# A nanobody against mannose-1-phosphate guanylyltransferase: substitutions at the interface

The target is mannose-1-phosphate guanylyltransferase from Bacteroidota, an enzyme that makes GDP-mannose; the sequence shown may be only one domain of it. The binder is a nanobody, a single antibody domain that makes its contacts through three loops, CDR1 to CDR3. The structures and binding effects described here are all computed predictions; none has been measured.

Target sequence: MKPELKYIELKSGFGDTGPAWIGMAEFSKSGRTVYFNGKALKNSNAQGIAGNYYDIESGDEYWVSGIKKNGTDRHWAGGGKVMIDRNVVDLYLSLVDFNMLDKNRFDLVDILPTEKQKFAELENQKLN

Starting nanobody: QVQLVESGGGLVQPGGSLRLSCAASGSLSIMLETGWYRQAPGEQRESVASMYGGGLKTYADSVKGRFTISRDNAKNTVALQMNSLKPEDTAVYYCHAERYRFDGNYNYWGQGTQVTVSS

Here is the predicted structure of the unmutated complex.
């Protein structure tokens, strides 16, 4: 499955005000796991309380979604800036209906590719 | 309407090196994917190397450790450094870019450049 630009928000411990990111996510071959920002997030299969994915190490729930054209990825009742990977800003702006980032809504960060190999044993521990 | 033009193909002996370059008429920084594909006679076109937004790079297993993709956003170019070339690398190599939009994706292809690895 190809890497995709995603909105990712930590939900455990927060309402709609938790840390949130926009960046390139990678996927397992099955598409069930999302690799992002040093984490492996597994699809909750609608079993989560606040999110649709969970961190396989910590159990924290995350919301993972595609990008909305109007930049309203965070719930309107929430708040806080969204951390966007500096290296995807041009791509992001090419998808949305505005042509510059509002500094009151976005912080520029650097998000390194996730080392997927370190999670292989955790994802395959049910071999027997 | 993005035009892609490849250069750097040719004939090389096994173990040799070539560097392919692709010039784009538009910005590559807005592309979801920029990369290289190849097609040998009678075979389907296959992905060789791709660079995604955020700097992610992927390689076909058959070229890992031998090929390196790079992109120069200021020059709007993407390059493929091919080392330790083998006869099985013989193919037409195509520059590719994909722009992802909410109504689907747009794919742009170059004309292709022949790479031949032979004694």
């Amino acid at each position: 499955m190809k890497p995709e630009l995603k909105y990712i928000e930590l939900k455990s411990g927060f309402g709609d005000t938790g840390p949130a990111w926009i960046g390139m996510a990678e996927f397992s071959k099955s598409g069930r796991t999302v690799y992002f920002n040093g984490k492996a997030l597994k699809n909750s299969n609608a079993q989560g309380i606040a999110g649709n994915y969970y961190d396989i190490e910590s159990g924290d729930e995350y919301w993972v979604s595609g990008i909305k054209k109007n930049g309203t990825d965070r719930h309107w009742a929430g708040g806080g800036k969204v951390m966007i990977d500096r290296n995807v800003v041009d791509l992001y702006l090419s998808l949305v209906d505005f042509n510059m980032l509002d500094k009151n809504r976005f912080d520029l960060v650097d998000i390194l590719p996730t080392e997927k190999q370190k999670f292989a044993e955790l994802e395959n521990q049910k071999l027997n | 309407q993005v035009q892609l033009v490849e250069s750097g193909g040719g004939l090389v002996q096994p173990g040799g090196s070539l560097r392919l370059s692709c010039a784009a008429s538009g910005s590559l920084s807005i592309m979801l994917e920029t990369g290289w594909y190849r097609q040998a006679p009678g075979e389907q076109r296959e992905s060789v190397a791709s660079m995604y937004g955020g700097g992610l790079k992927t390689y076909a297993d058959s070229v890992k450790g031998r090929f390196t993709i790079s992109r120069d956003n200021a020059k709007n170019t993407v390059a493929l450094q091919m080392n330790s070339l083998k006869p099985e690398d013989t193919a037409v190599y195509y520059c590719h870019a994909e722009r992802y939009r909410f109504d689907g994706n747009y794919n742009y292809w170059g004309q292709g450049t022949q790479v031949t690895v032979s004694s």

Residues are numbered sequentially along each chain, not by an antibody scheme.

## The site and the starting interface

The site is a mixed surface. Lys2 and Pro3 of the target lie near its N-terminus, Met24 and Glu26 sit on a strand, Lys69 and Pro113 are in loops, and Asp90, Ser94 and Leu95 line a helix.

In the starting model, CDR1 faces the helix: the binder's Ser29 hydrogen-bonds to the target's Asp90, Ile30 packs against Asp90 and Ser94, and Leu32 reaches Met24. In CDR2, Tyr52 covers the target's Lys2 and Pro3, while Leu56 sits among Pro3, Glu26 and Pro113. In CDR3, Glu98 forms a salt bridge with Lys2, and Phe102 packs against Lys69 and Leu95.

Each design below is compared with the running best, and its substitutions are carried forward only if it is predicted to bind better.

## S29R, I30L and G54R

Once S29R, I30L and G54R are made, the interaction with the target is predicted to be undermined, and the running best stays as it was. Arg29 trades the hydrogen bond to the target's Asp90 for a salt bridge, and Arg54 gains packing and a backbone-to-backbone hydrogen bond with Asn87. Leu30, however, keeps only Ser94 and loses Asp90. The contacts don't clearly explain the drop, and the three changes are not separated.

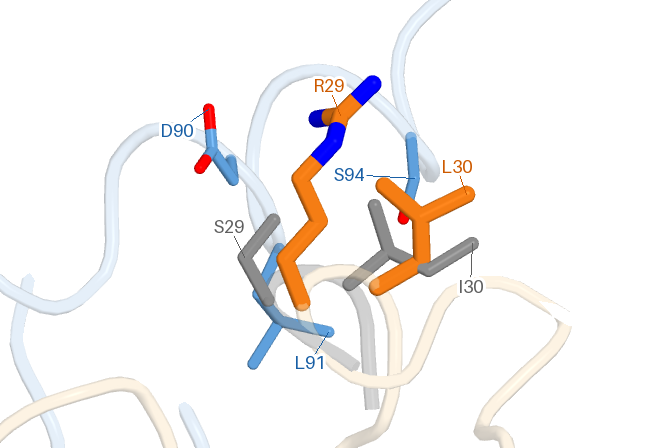
S29R and I30L beside the target's Asp90, Leu91 and Ser94, with old side chains in gray, new ones in orange and target residues in blue. Only one of the repeated predictions is pictured each time, with dashes for its possible hydrogen bonds; the text goes by what most predictions agree on, which may be fewer bonds.

## I30T, Y52L and G53E

The short version for I30T, Y52L and G53E: likely much worse binding, so none is kept. The model no longer settles on a reliable arrangement, so there are no new contacts to read. What is at stake is clear from the running best: Ile30 packs on the target's Asp90 and Ser94, and Tyr52 on Lys2 and Pro3. Losing nonpolar bulk at 30 and the aromatic ring at 52 may both hurt, but this design cannot apportion the blame.

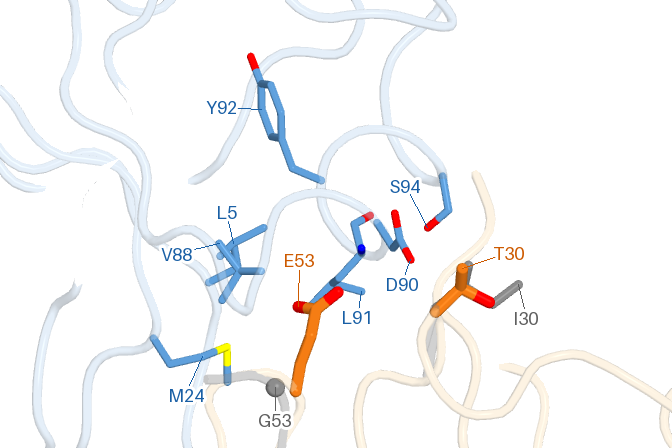
I30T and G53E, laid onto the earlier design's pose, near the target's Met24, Val88, Asp90 and Ser94.

## S29H, M31W and L56F

Variant S29H, M31W and L56F on the binder; affinity is predicted to be far lower than that of the running best, which remains in place. Again no dependable pose emerges. Before the change, Ser29 bonds to the target's Asp90, Met31 only grazes Leu91, and Leu56 fills a space between Pro3, Glu26 and Pro113. All three replacements are larger, and added bulk may be poorly accommodated, though which one matters is unknown.

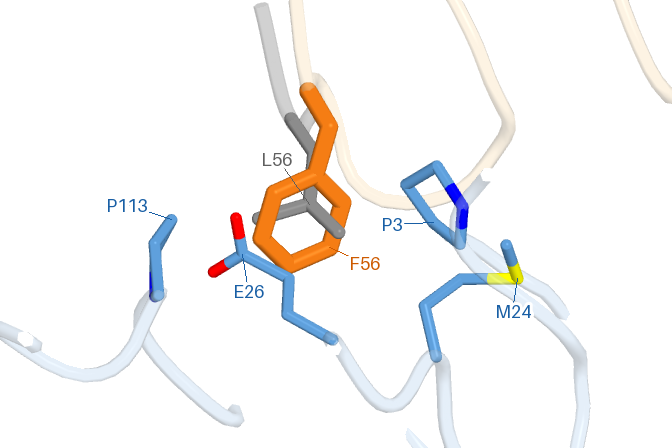
L56F near the target's Pro3, Met24, Glu26 and Pro113.

## L56Y

Our calculations indicate that L56Y is neutral toward complex formation with the target. The running best keeps Leu56. Tyr56 holds the target's Pro3, Glu26 and Pro113 as leucine did, and adds packing on Met24. The larger ring evidently fits in the model, but the extra contact brings no predicted gain.

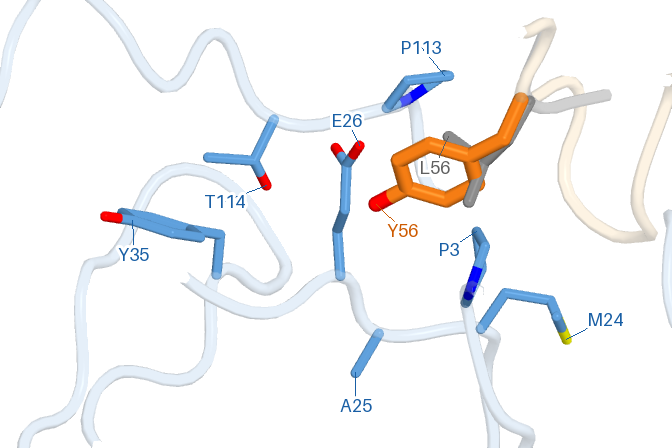
L56Y among the target's Pro3, Met24, Glu26 and Pro113.

## G53A

Once G53A is made, the interaction with the target is predicted to be greatly strengthened, and Ala53 joins the running best. Gly53, in CDR2, makes only slight contact with the target's Met24 and Val88; Ala53 packs properly on Met24. The added methyl group probably suits this nonpolar neighbor, although one small contact seems modest for so large a predicted effect.

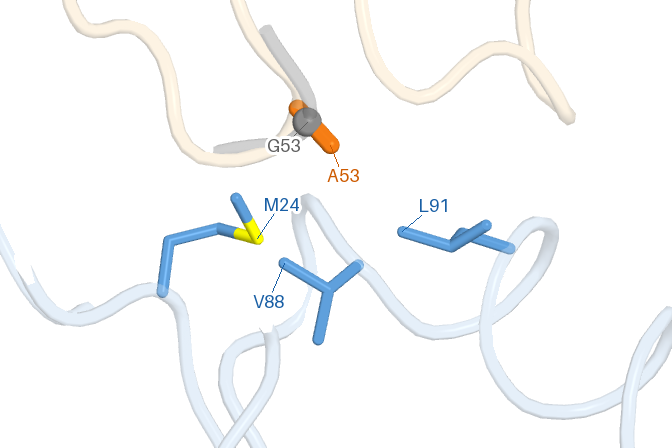
G53A facing the target's Met24, Val88 and Leu91.

## Y52W, G55M and F102Q

The short version for Y52W, G55M and F102Q: likely much worse binding, and all three are dropped. Trp52 packs on the target's Lys2 as well as Pro3, and Met55 picks up Asn87, so CDR2 gains contacts. In CDR3, Phe102 had packed on Ile67, Lys69 and Leu95, while Gln102 keeps only Lys69. Swapping a nonpolar ring for a polar side chain may be the costly step, but the substitutions were made together.

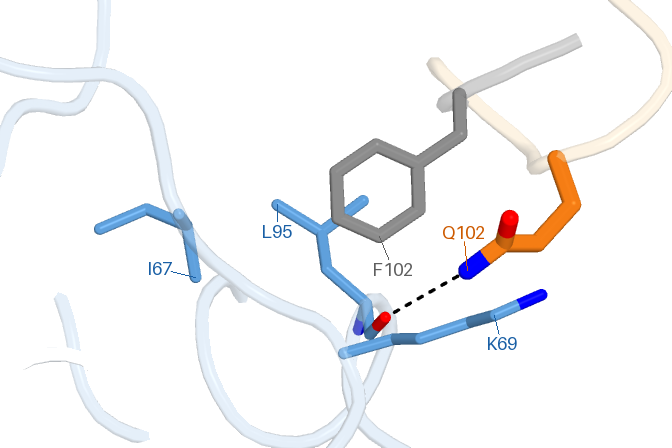
F102Q beside the target's Ile67, Lys69 and Leu95.

## I30F, L32I and R99K

Variant I30F, L32I and R99K on the binder; affinity is predicted to decrease relative to the running best, which is unchanged. Phe30 keeps the target's Asp90 but loses Ser94. Ile32 keeps Met24 and adds Leu91. Lys99 loses the faint touch that Arg99 had on Ser94. These shifts are small and mixed, so the contacts only partly account for the result, and no single change can be blamed.

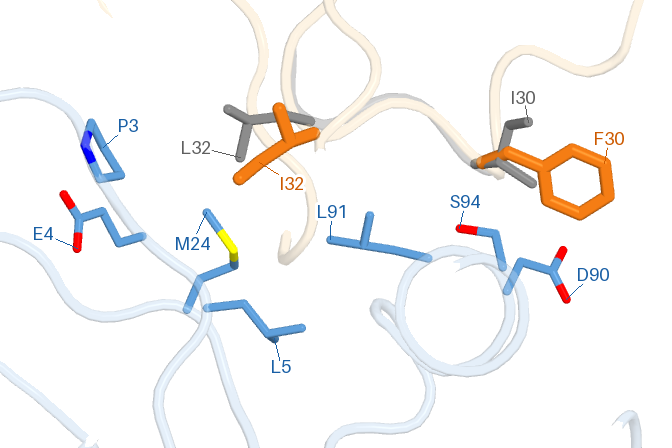
I30F and L32I near the target's Met24, Asp90, Leu91 and Ser94.

## Y52L

Our calculations indicate that Y52L strongly disfavors complex formation with the target, and Tyr52 stays. In the running best, Tyr52 packs on the target's Pro3; with leucine, no trustworthy pose is found. Because this is the only change, the predicted loss belongs to position 52. Leucine is nonpolar too, so the missing aromatic ring is the likelier reason.

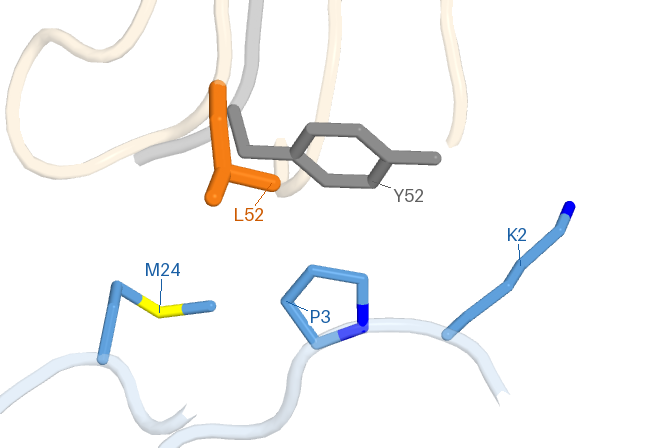
Y52L near the target's Lys2, Pro3 and Met24.

## Y100L

Once Y100L is made, the interaction with the target is predicted to be strengthened, and Leu100 is carried forward alongside Ala53. Tyr100, in CDR3, packs on the target's Leu95; Leu100 packs on both Leu91 and Leu95. An aliphatic side chain plausibly suits this leucine-lined stretch of helix. Tyr52 also regains its contact with Lys2.

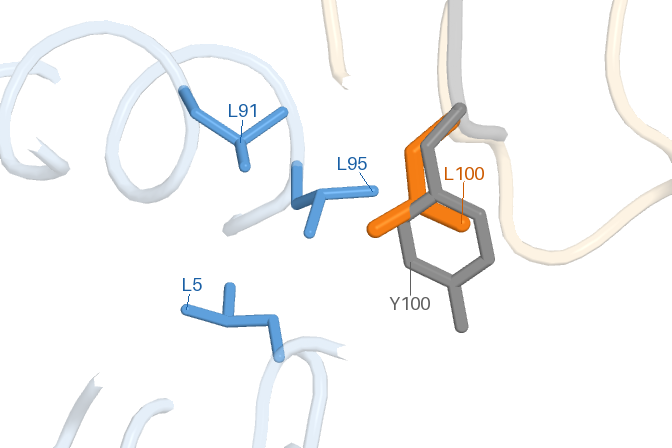
Y100L against the target's Leu5, Leu91 and Leu95.

## L32T

The short version for L32T: likely much worse binding, so Leu32 is retained. Leu32 packs on the target's Met24, whereas Thr32 loses that contact and merely grazes Leu91. The binder's Leu100 also lets go of Leu91. Threonine is smaller and more polar, which probably leaves this nonpolar patch poorly covered.

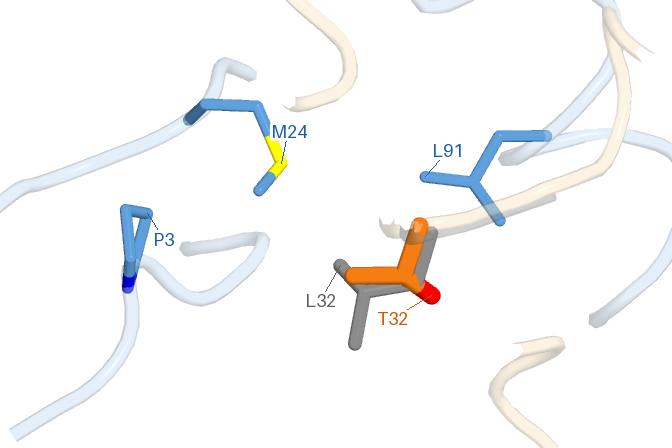
L32T near the target's Pro3, Met24 and Leu91.

## Y52W

Variant Y52W on the binder; affinity is predicted to match that of the running best, which keeps Tyr52. Trp52 packs on the target's Lys2 and Pro3 just as tyrosine does. Elsewhere, Leu100 gains Leu5 and Phe102 gains Lys68, without a predicted benefit. Either aromatic ring seems to serve here.

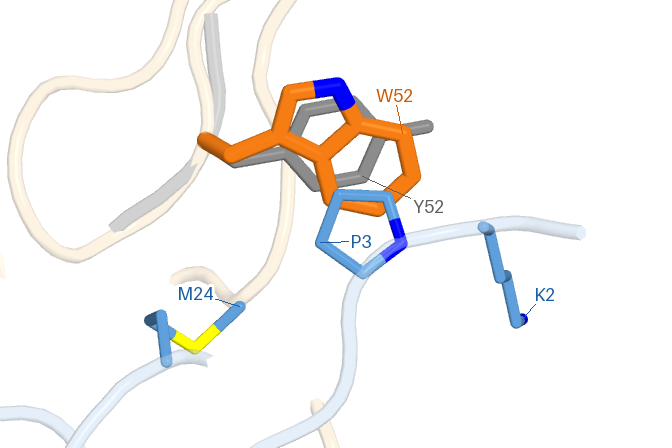
Y52W over the target's Lys2, Pro3 and Met24.

## S29L, L56Y and F102R

Our calculations indicate that S29L, L56Y and F102R together strongly disfavor complex formation with the target; none is kept. Leu29 still packs on the target's Asp90 but cannot hydrogen-bond to it through its side chain. Tyr56 adds Met24, including a hydrogen bond to its backbone. Arg102 gains a salt bridge with Asp97 and a hydrogen bond to the backbone of Val96, but gives up Ile67 and Leu95. The new polar contacts evidently do not compensate. L56Y alone was neutral in the starting design, so suspicion falls on the other two, without proof.

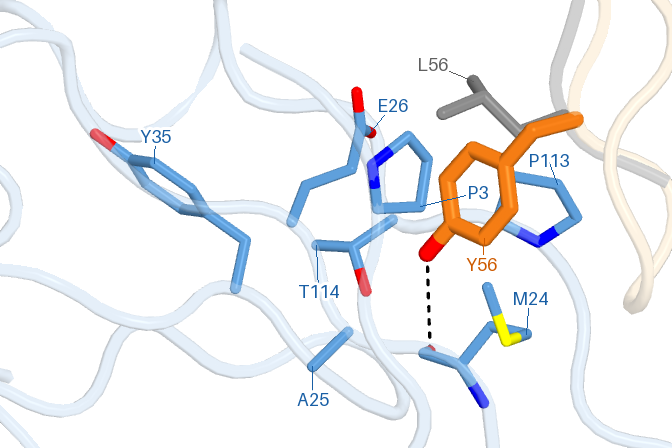
L56Y among the target's Pro3, Met24, Glu26 and Pro113.

## E98Q

Once E98Q is made, the interaction with the target is predicted to be undermined, and Glu98 stays. Glu98 forms a salt bridge with the target's Lys2; Gln98 has no steady contact with the target. Glutamine is similar in size but uncharged, so the lost charge is the likely cause. Tyr52 also loses Lys2, and Leu100 loses Leu91.

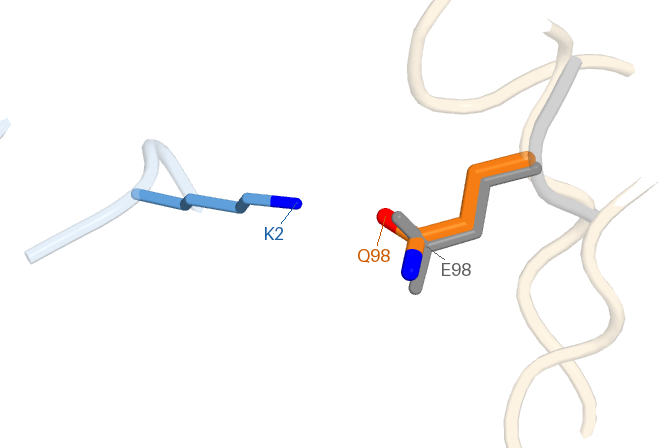
E98Q beside the target's Lys2.

## A53P

The short version for A53P: likely no change, and Ala53 remains. Pro53 keeps the target's Met24 but loses the contact with Leu91 that Ala53 has in the running best. Leu32 picks up Leu91 instead, Tyr52 adds Met24 and Phe102 adds Lys68. These gains and losses may roughly cancel.

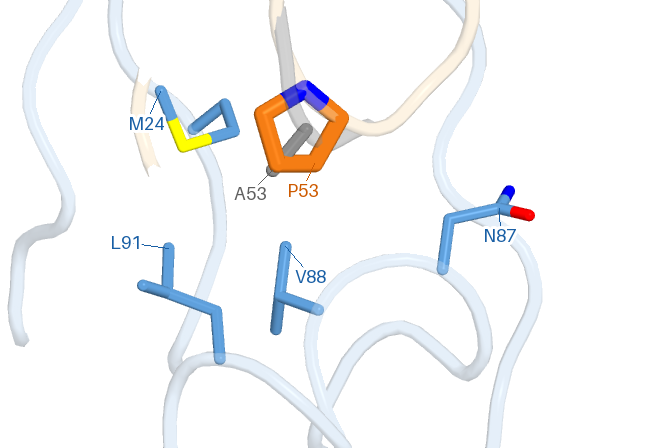
A53P near the target's Met24, Asn87, Val88 and Leu91.

## L100V

Variant L100V on the binder; affinity is predicted to match that of the running best, which keeps Leu100. The shorter Val100 only brushes the target's Leu95 and loses Leu91, while Tyr52 loses Lys2 and Leu56 loses Pro3. The contacts alone would suggest a penalty, so they do not explain the tie.

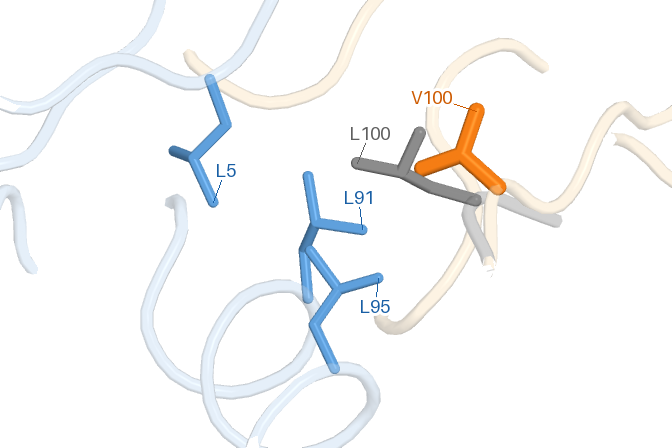
L100V near the target's Leu5, Leu91 and Leu95.

## Y52L, with Ala53 and Leu100 in place

Our calculations indicate that Y52L again strongly disfavors complex formation with the target, and Tyr52 stays. This time a pose is available: Leu52 keeps the target's Pro3 but loses Lys2. The binder's Glu33 gains a salt bridge with Lys2, while Leu56 loses Pro3 and Leu100 loses Leu91. The aromatic ring seems to matter for covering Lys2, and the new salt bridge does not make up for it.

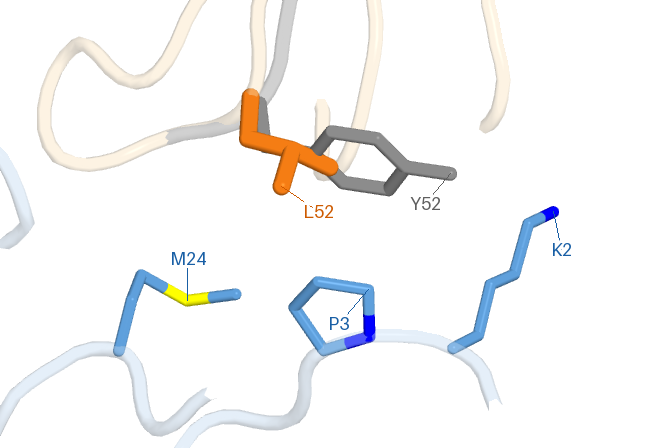
Y52L, in the later background, near the target's Lys2, Pro3 and Met24.

## Y52W, G55N and L56I

Once Y52W, G55N and L56I are made, the interaction with the target is predicted to be strengthened, and all three are carried forward. Trp52 holds the target's Lys2 and Pro3 as before. Asn55 only grazes Asn87 and Pro113. Ile56 keeps Pro3, Glu26 and Pro113 and adds Met24. Y52W alone was neutral in this same background, so the gain probably needs G55N, L56I or the combination; which one is unresolved.

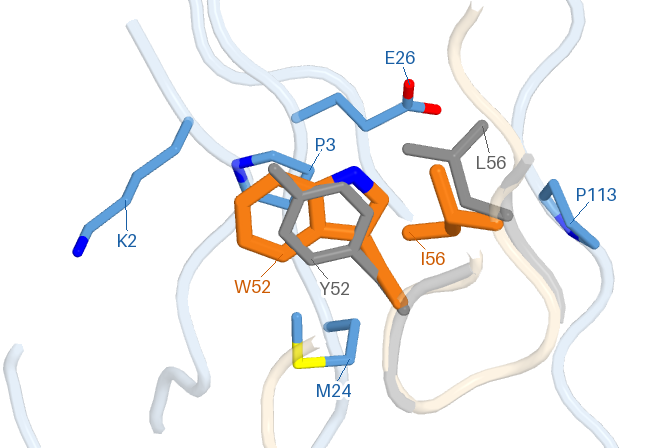
Y52W and L56I over the target's Lys2, Pro3, Met24, Glu26 and Pro113.

## The overall best design

The last design is the overall best, predicted to bind far better than the starting nanobody. It carries Y52W, G53A, G55N, L56I and Y100L.

Final nanobody: QVQLVESGGGLVQPGGSLRLSCAASGSLSIMLETGWYRQAPGEQRESVASMWAGNIKTYADSVKGRFTISRDNAKNTVALQMNSLKPEDTAVYYCHAERLRFDGNYNYWGQGTQVTVSS

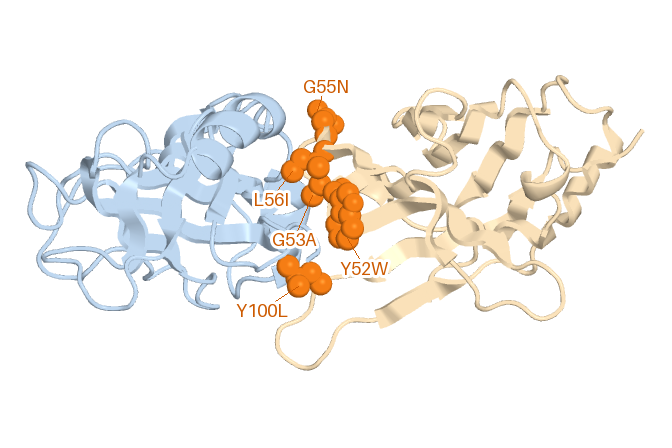
The whole final complex, with the target in pale blue, the binder in pale orange and the side chains that differ from the start as orange spheres.

## What this target wants from a binder

The predictions favor a mostly nonpolar interface, pinned by a few polar contacts at its edges. Position 52 needs an aromatic side chain over the target's Lys2 and Pro3: tyrosine and tryptophan are equivalent, while leucine fails in both backgrounds where it was tested alone. Position 53 favors a small nonpolar residue against Met24, with alanine well ahead of glycine and proline level with alanine. Position 56 accepts leucine or tyrosine equally, and isoleucine appears in the best design.

Position 32 favors leucine near Met24, and threonine is costly. Position 100 favors an aliphatic residue facing the helix leucines: leucine beats tyrosine, and valine matches leucine. Position 98 should keep its negative charge opposite Lys2.

Other lessons are less certain. Ser29, Ile30 and Phe102 persist throughout, and every design that replaced one of them is predicted to be worse, but always alongside other changes. The cautious course is to keep all three, and to avoid replacing nonpolar contacts with polar or charged groups, even when these offer new hydrogen bonds or salt bridges. Contact gains alone are a poor guide: several designs add contacts without any predicted benefit.